# Minibinder variants against a bacterial GatB/YqeY domain-containing protein

The target is a bacterial GatB/YqeY domain-containing protein.

Target sequence: MSKLDQLNQDMKTAMKQKDKETLSTVRMLKSALQTEQINKGEELSEEEELTILAREKKQRLESLNEFKAAGRDDLVLKLEKELSVVNNYLPAQLSEDEVRTIVQETIAQTQASSMQDMGKVMGALMPKVKGKADGSLVSSIVKEELNK

Starting binder sequence: EREFIASIYARMEDLRRRAYGGGEDRAEVVRRFRAELDRLFRENRRQTRVIRAFRRQVKRFLASARQ

Folding the sequences together gives this model.
């Protein structure tokens, strides 16, 4: 079952339950997938669906950080509710410790030794962490490990 | 800034009622609200990081309202 199909079902459920916040978020995710499907001209692969949904999560995290920095807890709360919904469509998230382990293994596998190797390390990491960890967290852990 | 954001939320709720209430052409309602909201954001003299981040959220809401 595609993510678009799941979103359509969840939209109907949210309407029946009169859950306006979930409905609004599901509609936004559905719109993002439909736009990309139209641009592609055919159905999205699972990988493409996850890429789009991870982008939606990242964009919300960026705004959440801005609202937190400004002390706007009302706006933070709204985004946290949206993120809770988005996470339902993404694979189980990796903990910081799990990401660090994968980073250490990848650094060893690529024989990386310095920040000049950052691109090589990130390129090898993406298949292992895509959709499962925040890109900013992954980047920061790679920097930490390369500067040891 | 709080007053501006509150006024935008009130208009988004009005859009929600009109677009999904069944009495009006949804595409036309969304188009008119988008134009009005774009104007209001442009006229806001304080383009803080919060306002710019909030505008991105509003744009996502508007895109979905046509569905």
């Amino acid at each position: 079952m595609s993510k678009l199909d799941q979103l359509n079902q969840d939209m109907k459920t949210a309407m029946k339950q009169k859950d306006k916040e979930t409905l609004s978020t599901v509609r936004m995710l559905k719109s993002a997938l439909q736009t990309e499907q139209i641009n592609k001209g055919e159905e999205l692969s699972e990988e493409e669906e996850l890429t789009i949904l991870a982008r939606e999560k990242k964009q919300r995290l960026e705004s959440l950080n801005e609202f937190k920095a400004a002390g706007r807890d009302d706006l933070v709360l709204k985004l946290e509710k949206e993120l809770s919904v988005v996470n339902n469509y993404l694979p189980a998230q990796l903990s910081e410790d799990e990401v660090r382990t994968i980073v250490q293994e990848t650094i060893a596998q690529t024989q990386a030794s310095s920040m000049q190797d950052m691109g090589k390390v990130m390129g090898a990491l993406m298949p292992k962490v895509k959709g499962k960890a925040d890109g900013s967290l992954v980047s920061s852990i790679v920097k930490e490990e390369l500067n040891k | 800034e709080r007053e501006f954001i509150a006024s935008i939320y009130a208009r988004m709720e009005d859009l929600r009622r009109r677009a999904y209430g069944g009495g009006e052409d949804r595409a036309e309602v969304v188009r008119r609200f988008r134009a009005e909201l774009d104007r209001l954001f442009r006229e806001n003299r304080r383009q803080t990081r919060v306002i710019r981040a909030f505008r991105r959220q509003v744009k996502r809401f508007l895109a979905s309202a046509r569905q």

All structures and effects on binding described here are computed predictions, not laboratory measurements.

## Trial 1: T48S

The binder mutation T48S leaves predicted binding essentially unchanged. Position 48 lies in a loop, where neither threonine nor serine keeps a stable contact with the target. The swap retains a hydroxyl and removes a methyl group that appears to have no role at the interface. The starting design remains the baseline.

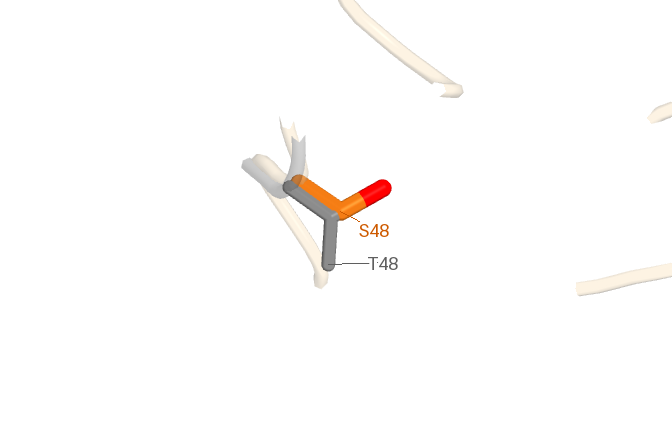
T48S, with the old side chain in gray and the new one in orange; target residues, blue in close-ups, are too distant to appear here. In every panel, a dashed line is a polar contact in that particular model; the description keeps to bonds found in a majority of the models.

## Trial 2: V50A

With V50A, the design ranks lower. Binder V50, in helix 3, rests against the aromatic ring of target F67, whereas the alanine variant cannot be placed reliably on the target. Alanine lacks both branching methyl groups of valine, so it probably leaves this hydrophobic contact underfilled. The baseline keeps V50.

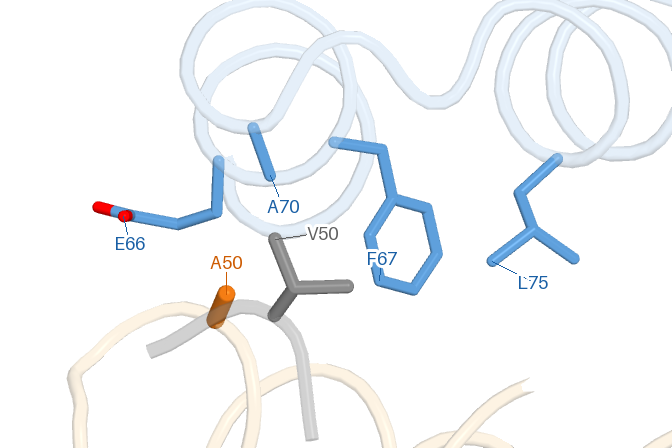
V50A beside target E66, F67, A70 and L75.

## Trial 3: R16Q and S64A

Together, R16Q and S64A improve predicted binding. In binder helix 1, R16 only grazes target S24, and Q16 makes similarly faint contact with target K20, S24 and R27. In helix 3, A64 sits against target R27 and M28, as the serine does. Elsewhere, binder R2 gains a salt bridge with target D74.

Glutamine removes a positive charge near basic target residues, while alanine favors a helix and suits a nonpolar neighbor such as methionine. Either could explain the gain, and neither is tested alone. Both mutations enter the baseline.

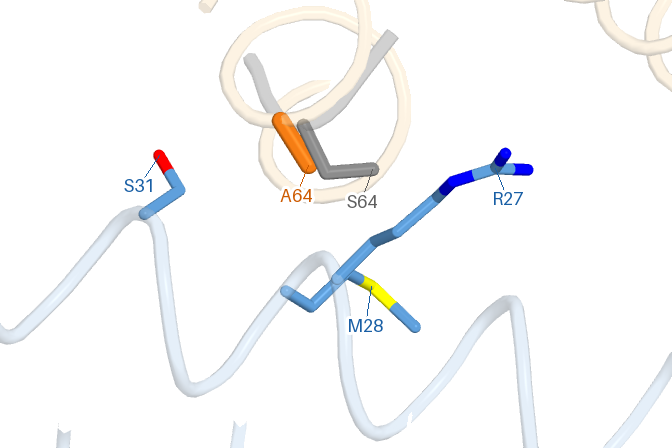
S64A with target R27, M28 and S31.

## Trial 4: R2E and F61W

Predicted binding is greatly reduced by the pair R2E and F61W. In the baseline, binder R2 in helix 1 lies against the like-charged target R72 and forms a salt bridge with target D74. Binder F61 in helix 3 just brushes target S24 and M28.

The variant has no dependable bound arrangement to inspect. Glutamate could repel target D74, and tryptophan may be too bulky for its place in the binder, but this trial cannot separate the two effects. Neither mutation is kept.

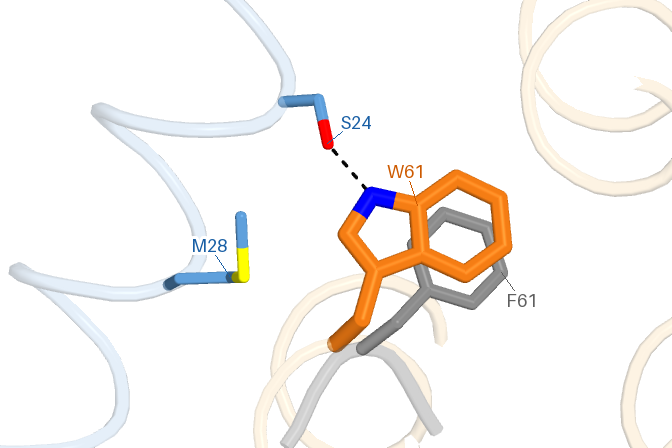
F61W near target S24 and M28.

## Trial 5: Y20D and Q67H

The variant carrying Y20D and Q67H ranks far lower. Binder Y20 in helix 1 normally lies against target R27. Binder Q67, in the terminal loop, rests on target S31 and hydrogen-bonds to target S31 and T35.

How the variant sits on the target is uncertain. Aspartate could in principle pair with arginine, but it lacks the reach and broad face of tyrosine, and histidine may not reproduce the hydrogen-bond geometry of glutamine. Either change could be responsible, and the baseline stands.

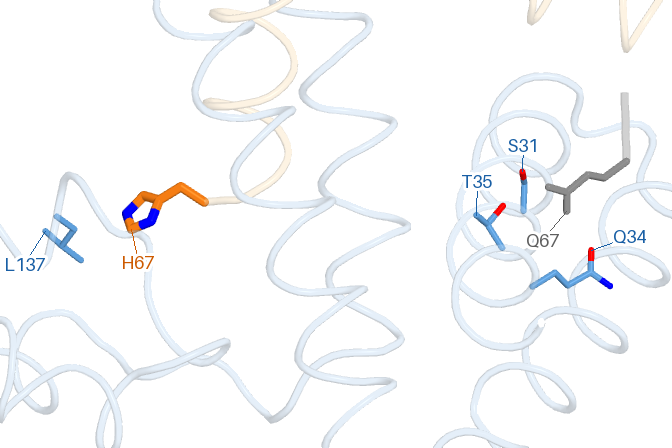
Q67H, with the variant overlaid on the baseline pose, near target S31, Q34, T35 and L137.

## Trial 6: E13D and V50A

Combining E13D with V50A sharply reduces predicted binding. Binder E13 in helix 1 has only a glancing contact with target K20, while binder V50 supplies the hydrophobic contact with target F67. No reliable complex emerges once both side chains are shortened.

V50A is already unfavorable alone in trial 2. Aspartate, a poorer helix former than glutamate, may add to the loss, although the baseline has changed since that trial. Both mutations are discarded.

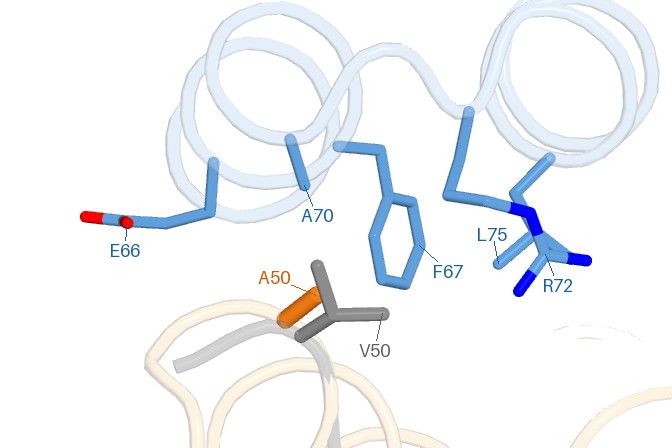
V50A among target E66, F67, A70, R72 and L75.

## Trial 7: R2E and A63L

R2E paired with A63L ranks about level with the baseline. Binder E2 loses the salt bridge to target D74 and retains only slight contact with target R72. In helix 3, binder position 63 skims target S31 whether it holds alanine or leucine.

Losing the salt bridge may be offset by relief from the repulsion between the two arginines. Because R2E is tolerated here, F61W becomes the likelier cause of the loss in trial 4. The baseline stays as it is.

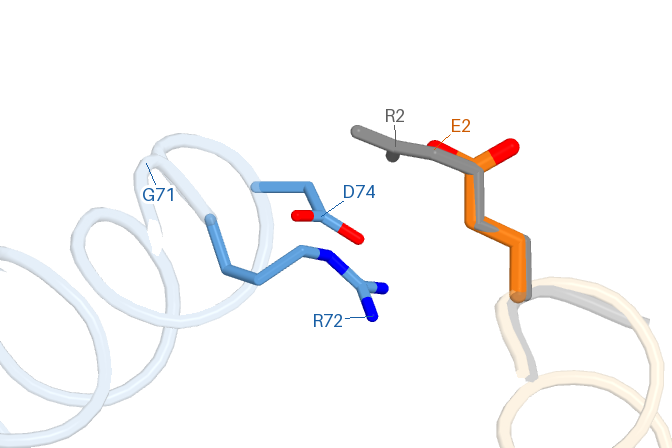
R2E next to target G71, R72 and D74.

## Trial 8: F61V

On its own, F61V is far inferior by the score. Binder F61 has only marginal contact with target S24 and M28, yet the valine variant has no well-defined position on the target. Those light contacts do not explain so large a loss. One possibility is that, with the surrounding binder residues as they stand, the ring helps support helix 3. The baseline retains F61.

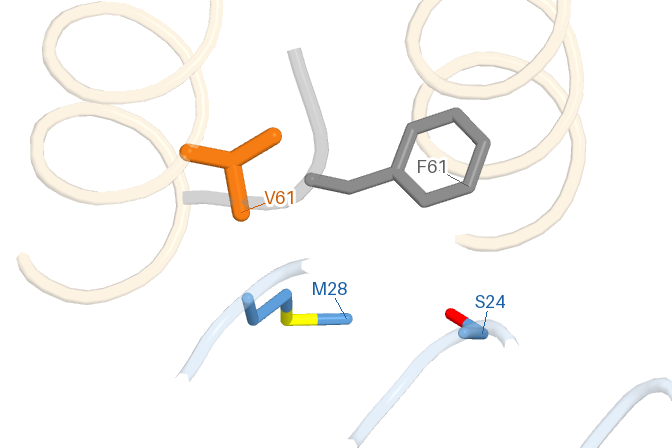
F61V alongside target S24 and M28.

## Trial 9: V50Q

V50Q drops the design far below the baseline in rank. The snug contact between binder V50 and target F67 gives way to a complex that cannot be modelled with confidence. Glutamine is longer and polar, and its amide is probably a poor match for a site where an aromatic ring would shield it from water. The mutation is not carried forward.

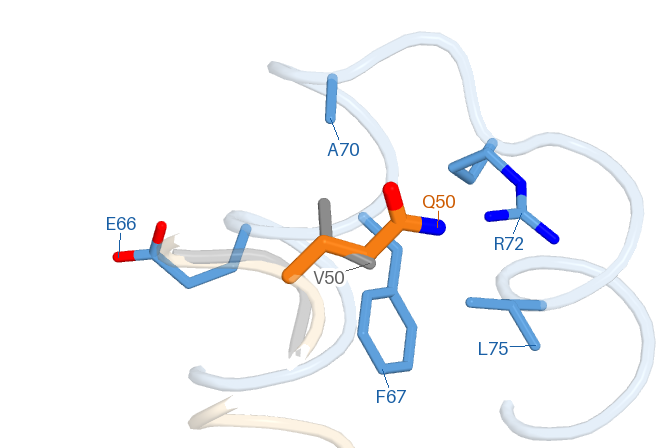
V50Q, superimposed on the baseline pose, with target E66, F67, A70, R72 and L75.

## Trial 10: Q47R and V50A

When Q47R accompanies V50A, predicted binding falls steeply. Binder Q47 is a loop residue with no lasting target contact, so the only established contact directly affected is that of binder V50 with target F67. The variant's placement is too uncertain to show what the arginine does, but it evidently fails to compensate for the alanine. The baseline keeps Q47 and V50.

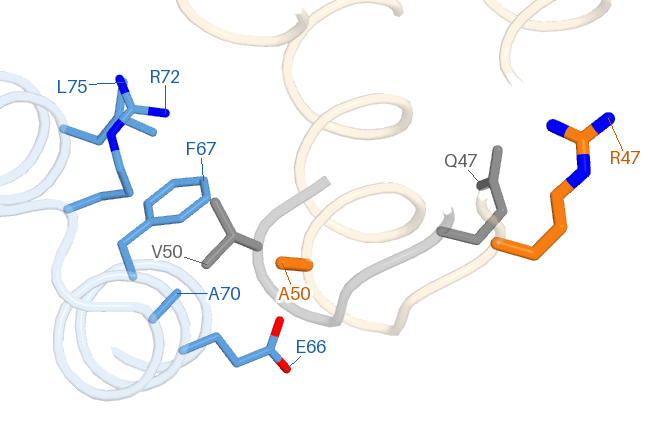
V50A and Q47R, shown with target E66, F67, A70, R72 and L75.

## Trial 11: F54V and F61M

With F54V and F61M, the modelled interface improves greatly. Both mutations replace aromatic residues in binder helix 3 that hardly engage the target. V54 settles against target F67, which F54 only grazes, and M61 makes a firm contact with target M28 in place of the faint contacts of F61.

Other contacts shift too. Binder Q16 gains a hydrogen bond to target S24, binder Q57 gains one to target E82, and binder R60 comes against target M28, while binder E1 loses a salt bridge with target R72. This suggests that the less bulky side chains let the helices seat better, though neither mutation can be credited alone. The pair joins the baseline.

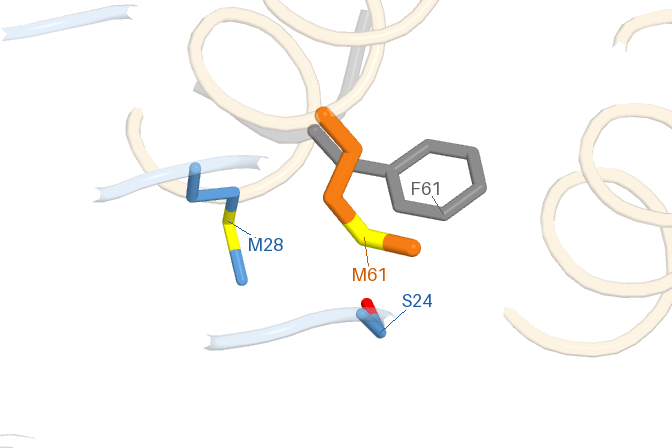
F61M beside target S24 and M28.

## Trial 12: Y20Q

Y20Q reduces predicted binding. Where binder Y20 lies firmly against target R27, glutamine makes only a weak contact. Other parts of helix 1 loosen as well: binder Y9 loses its contacts with target L75 and K78, and binder Q16 loses its hydrogen bond to target S24. An aromatic ring offers a broad surface for an arginine to rest on, and here that pairing may steady the whole helix. Y20 stays in the baseline.

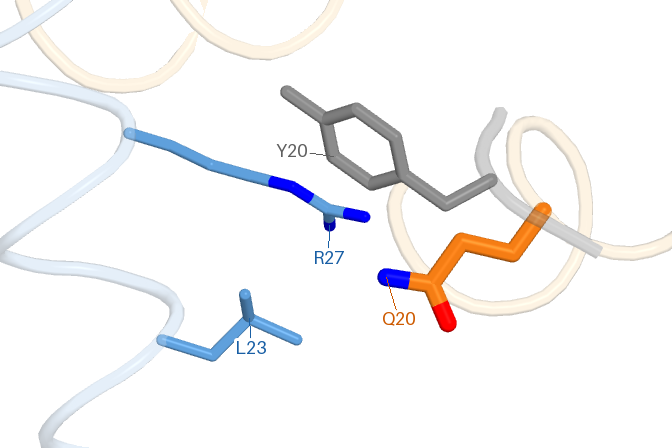
Y20Q with target L23 and R27.

## Trial 13: R60V and A63I

The double mutation R60V and A63I ranks much lower. In helix 3, binder R60 leans on target M28 and hydrogen-bonds to target Q59, despite the nearby positive charge of target R60. Binder A63 only skims target S31.

The prediction does not settle on a binding position for the variant. Valine has neither the reach nor the hydrogen-bonding group of arginine, and two new beta-branched residues may also weaken the helix. Their separate effects are unknown, and neither is adopted.

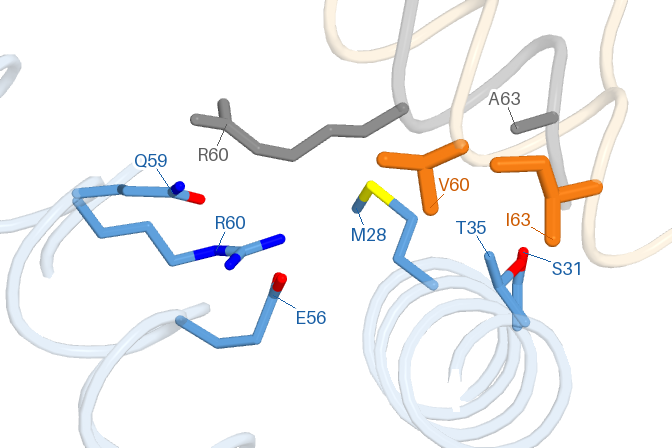
R60V and A63I, overlaid on the baseline pose, with target M28, S31, T35, E56, Q59 and R60.

## Trial 14: M61L

M61L is superior to the baseline by the score. Both methionine and leucine at this binder position rest against target M28, so the contacts alone do not account for the gain. Leucine is similarly sized and hydrophobic but less flexible, and it may make the same contact at a smaller cost in conformational freedom. L61 becomes part of the baseline.

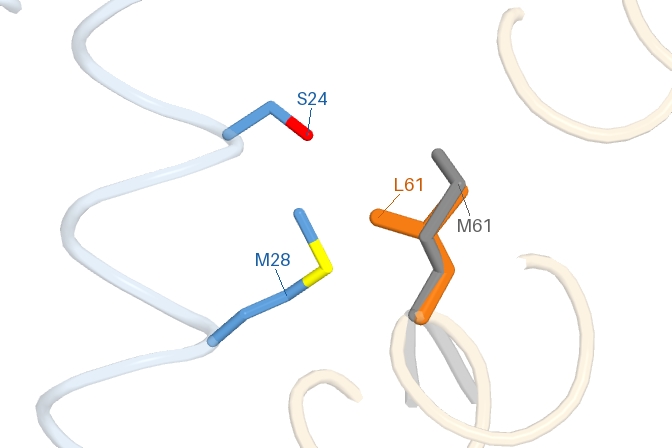
M61L near target S24 and M28.

## Trial 15: V50M

The modelled interface deteriorates severely with V50M. Binder M50 still meets target F67 and also reaches target A70 and R72, but binder I5 in helix 1 loses its contact with target L75. The longer side chain may overfill the site and ease helix 1 away, so touching more of the target locally brings no benefit.

Taken with the alanine and glutamine variants, this suggests that position 50 needs the compact shape of valine as well as its hydrophobicity. The baseline is retained.

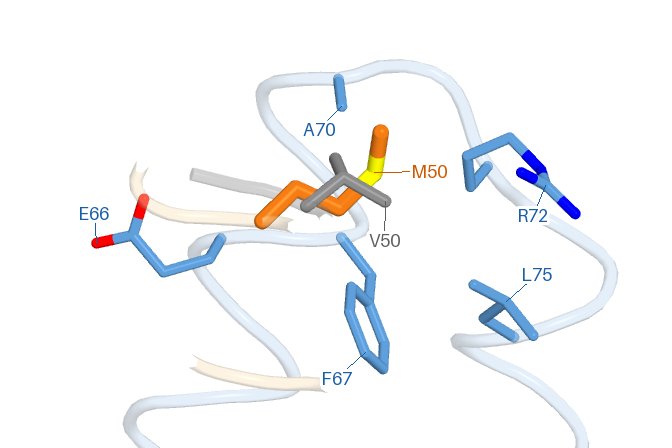
V50M among target E66, F67, A70, R72 and L75.

## Trial 16: R2Y

After R2Y, predicted binding is about the same. Tyrosine lies against target R72, as binder R2 does, but without bringing two positive charges together. Removing that apparent conflict yields no clear benefit, perhaps because water already screens it near the end of helix 1. The baseline keeps R2.

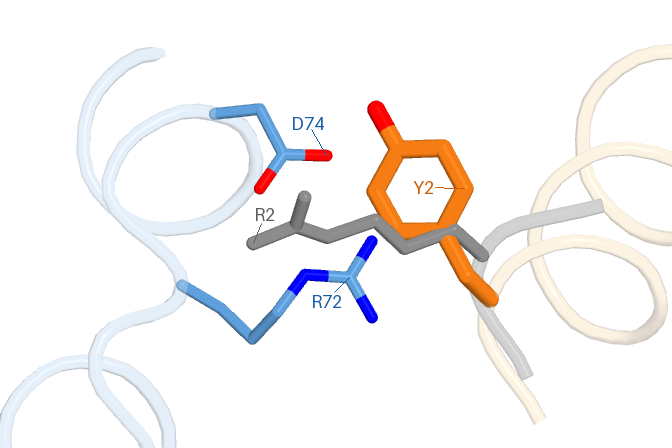
R2Y beside target R72 and D74.

## Trial 17: R60K and L61V

The design with R60K and L61V ranks higher. In the baseline, binder R60 rests on target M28. Lysine keeps that contact, lies along target Q59 and R60, hydrogen-bonds to target Q59 and forms a salt bridge with target E56, although it too is close to the positive charge of target R60. Meanwhile, binder V61 only brushes target M28, a weaker contact than leucine makes.

The contacts suggest that the slimmer lysine fits this mixed nonpolar and charged patch well, but the trial does not isolate it. Valine at position 61 is strongly unfavorable in trial 8, so its effect appears to depend on its neighbors, which now include binder V54 and K60. Both mutations pass into the baseline.

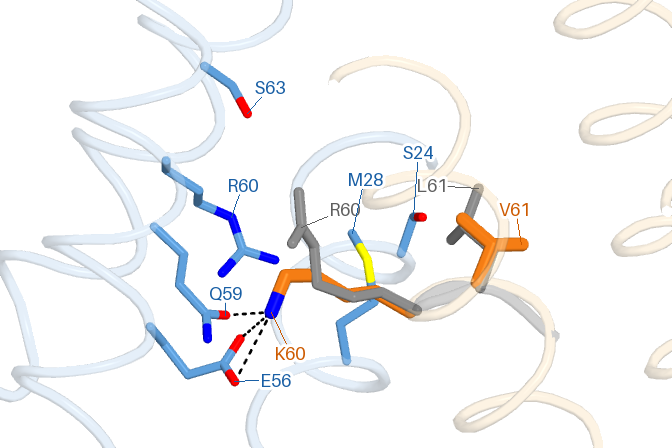
R60K and L61V with target S24, M28, E56, Q59, R60 and S63.

## Trial 18: R2V

R2V makes no appreciable difference to the ranking. The short valine gives up most of the contact that binder R2 has with target R72, and it also removes the like-charge pairing. Along with trials 7 and 16, this suggests that position 2 contributes little on balance. The baseline is unchanged.

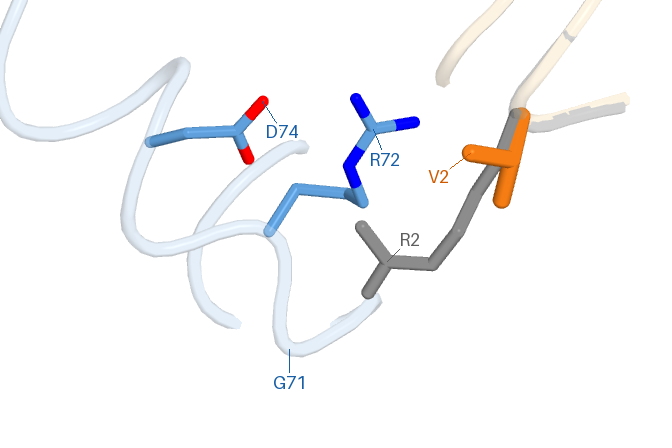
R2V near target G71, R72 and D74.

## Trial 19: K60R and A64P

K60R combined with A64P greatly reduces predicted binding. The mutations affect the contacts of binder K60 with target M28, E56, Q59 and R60, and those of binder A64 with target R27 and M28. The variant yields no trustworthy bound structure.

Earlier baselines accommodate arginine at position 60, which makes proline the likelier main cause. It lacks the backbone amide hydrogen that a helix uses and may distort the end of helix 3. Neither mutation is kept.

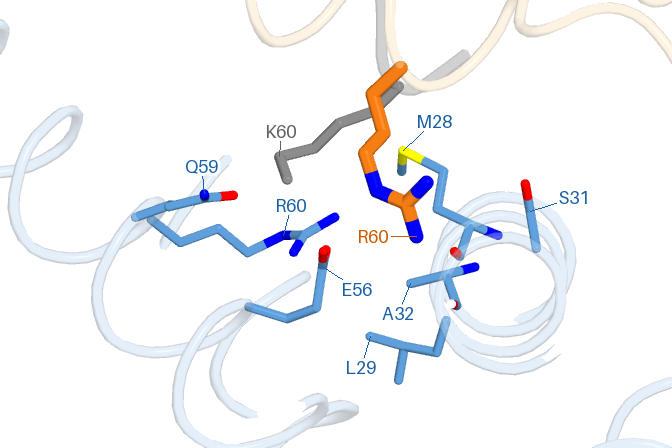
K60R, superimposed on the baseline pose, with target M28, L29, S31, A32, E56, Q59 and R60.

## The final design

The best design is the baseline set in trial 17. It carries R16Q, F54V, R60K, F61V and S64A relative to the start, ranks far higher than the start, and has a confidently predicted interface.

Final binder sequence: EREFIASIYARMEDLQRRAYGGGEDRAEVVRRFRAELDRLFRENRRQTRVIRAVRRQVKKVLAAARQ

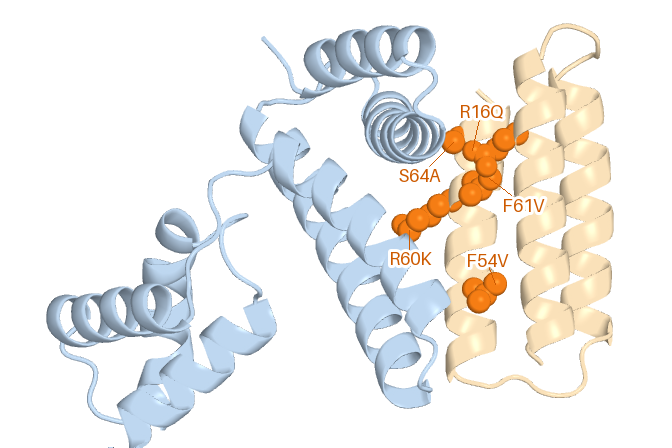
The whole final complex, with the target in pale blue, the binder in pale orange and the side chains that differ from the start as orange spheres.

## What this target wants from a binder

The predictions favor compact hydrophobic side chains around target F67, supplied by binder V50, A53 and V54 in helix 3. Position 50 is especially selective, with alanine, glutamine and methionine all ranking below valine.

Near target M28, they favor a small, helix-compatible residue at binder position 64 and a long, positively charged one at position 60, where lysine reaches target E56 and Q59. Binder position 61 accepts methionine, leucine or valine in designs that carry V54. Leucine ranks above methionine, and valine fares well only in the design that also carries K60.

Helix 1 contributes an aromatic Y20 against target R27, along with the hydrophobic surfaces of binder I5 and Y9 against target L75. Polar contacts complete the modelled interface: binder Q16 with target S24, binder R49 with target E66, binder R56 with target S63, binder Q57 with target E82, and binder Q67 with target S31. None of these polar contacts is tested in isolation, and binder positions 2 and 48 appear to offer little to gain.

The predictions argue against resizing V50 or replacing the ring of Y20 with a smaller polar group. On the less direct evidence of paired mutations, they also disfavor valine at binder position 60, tryptophan at 61 and proline at 64.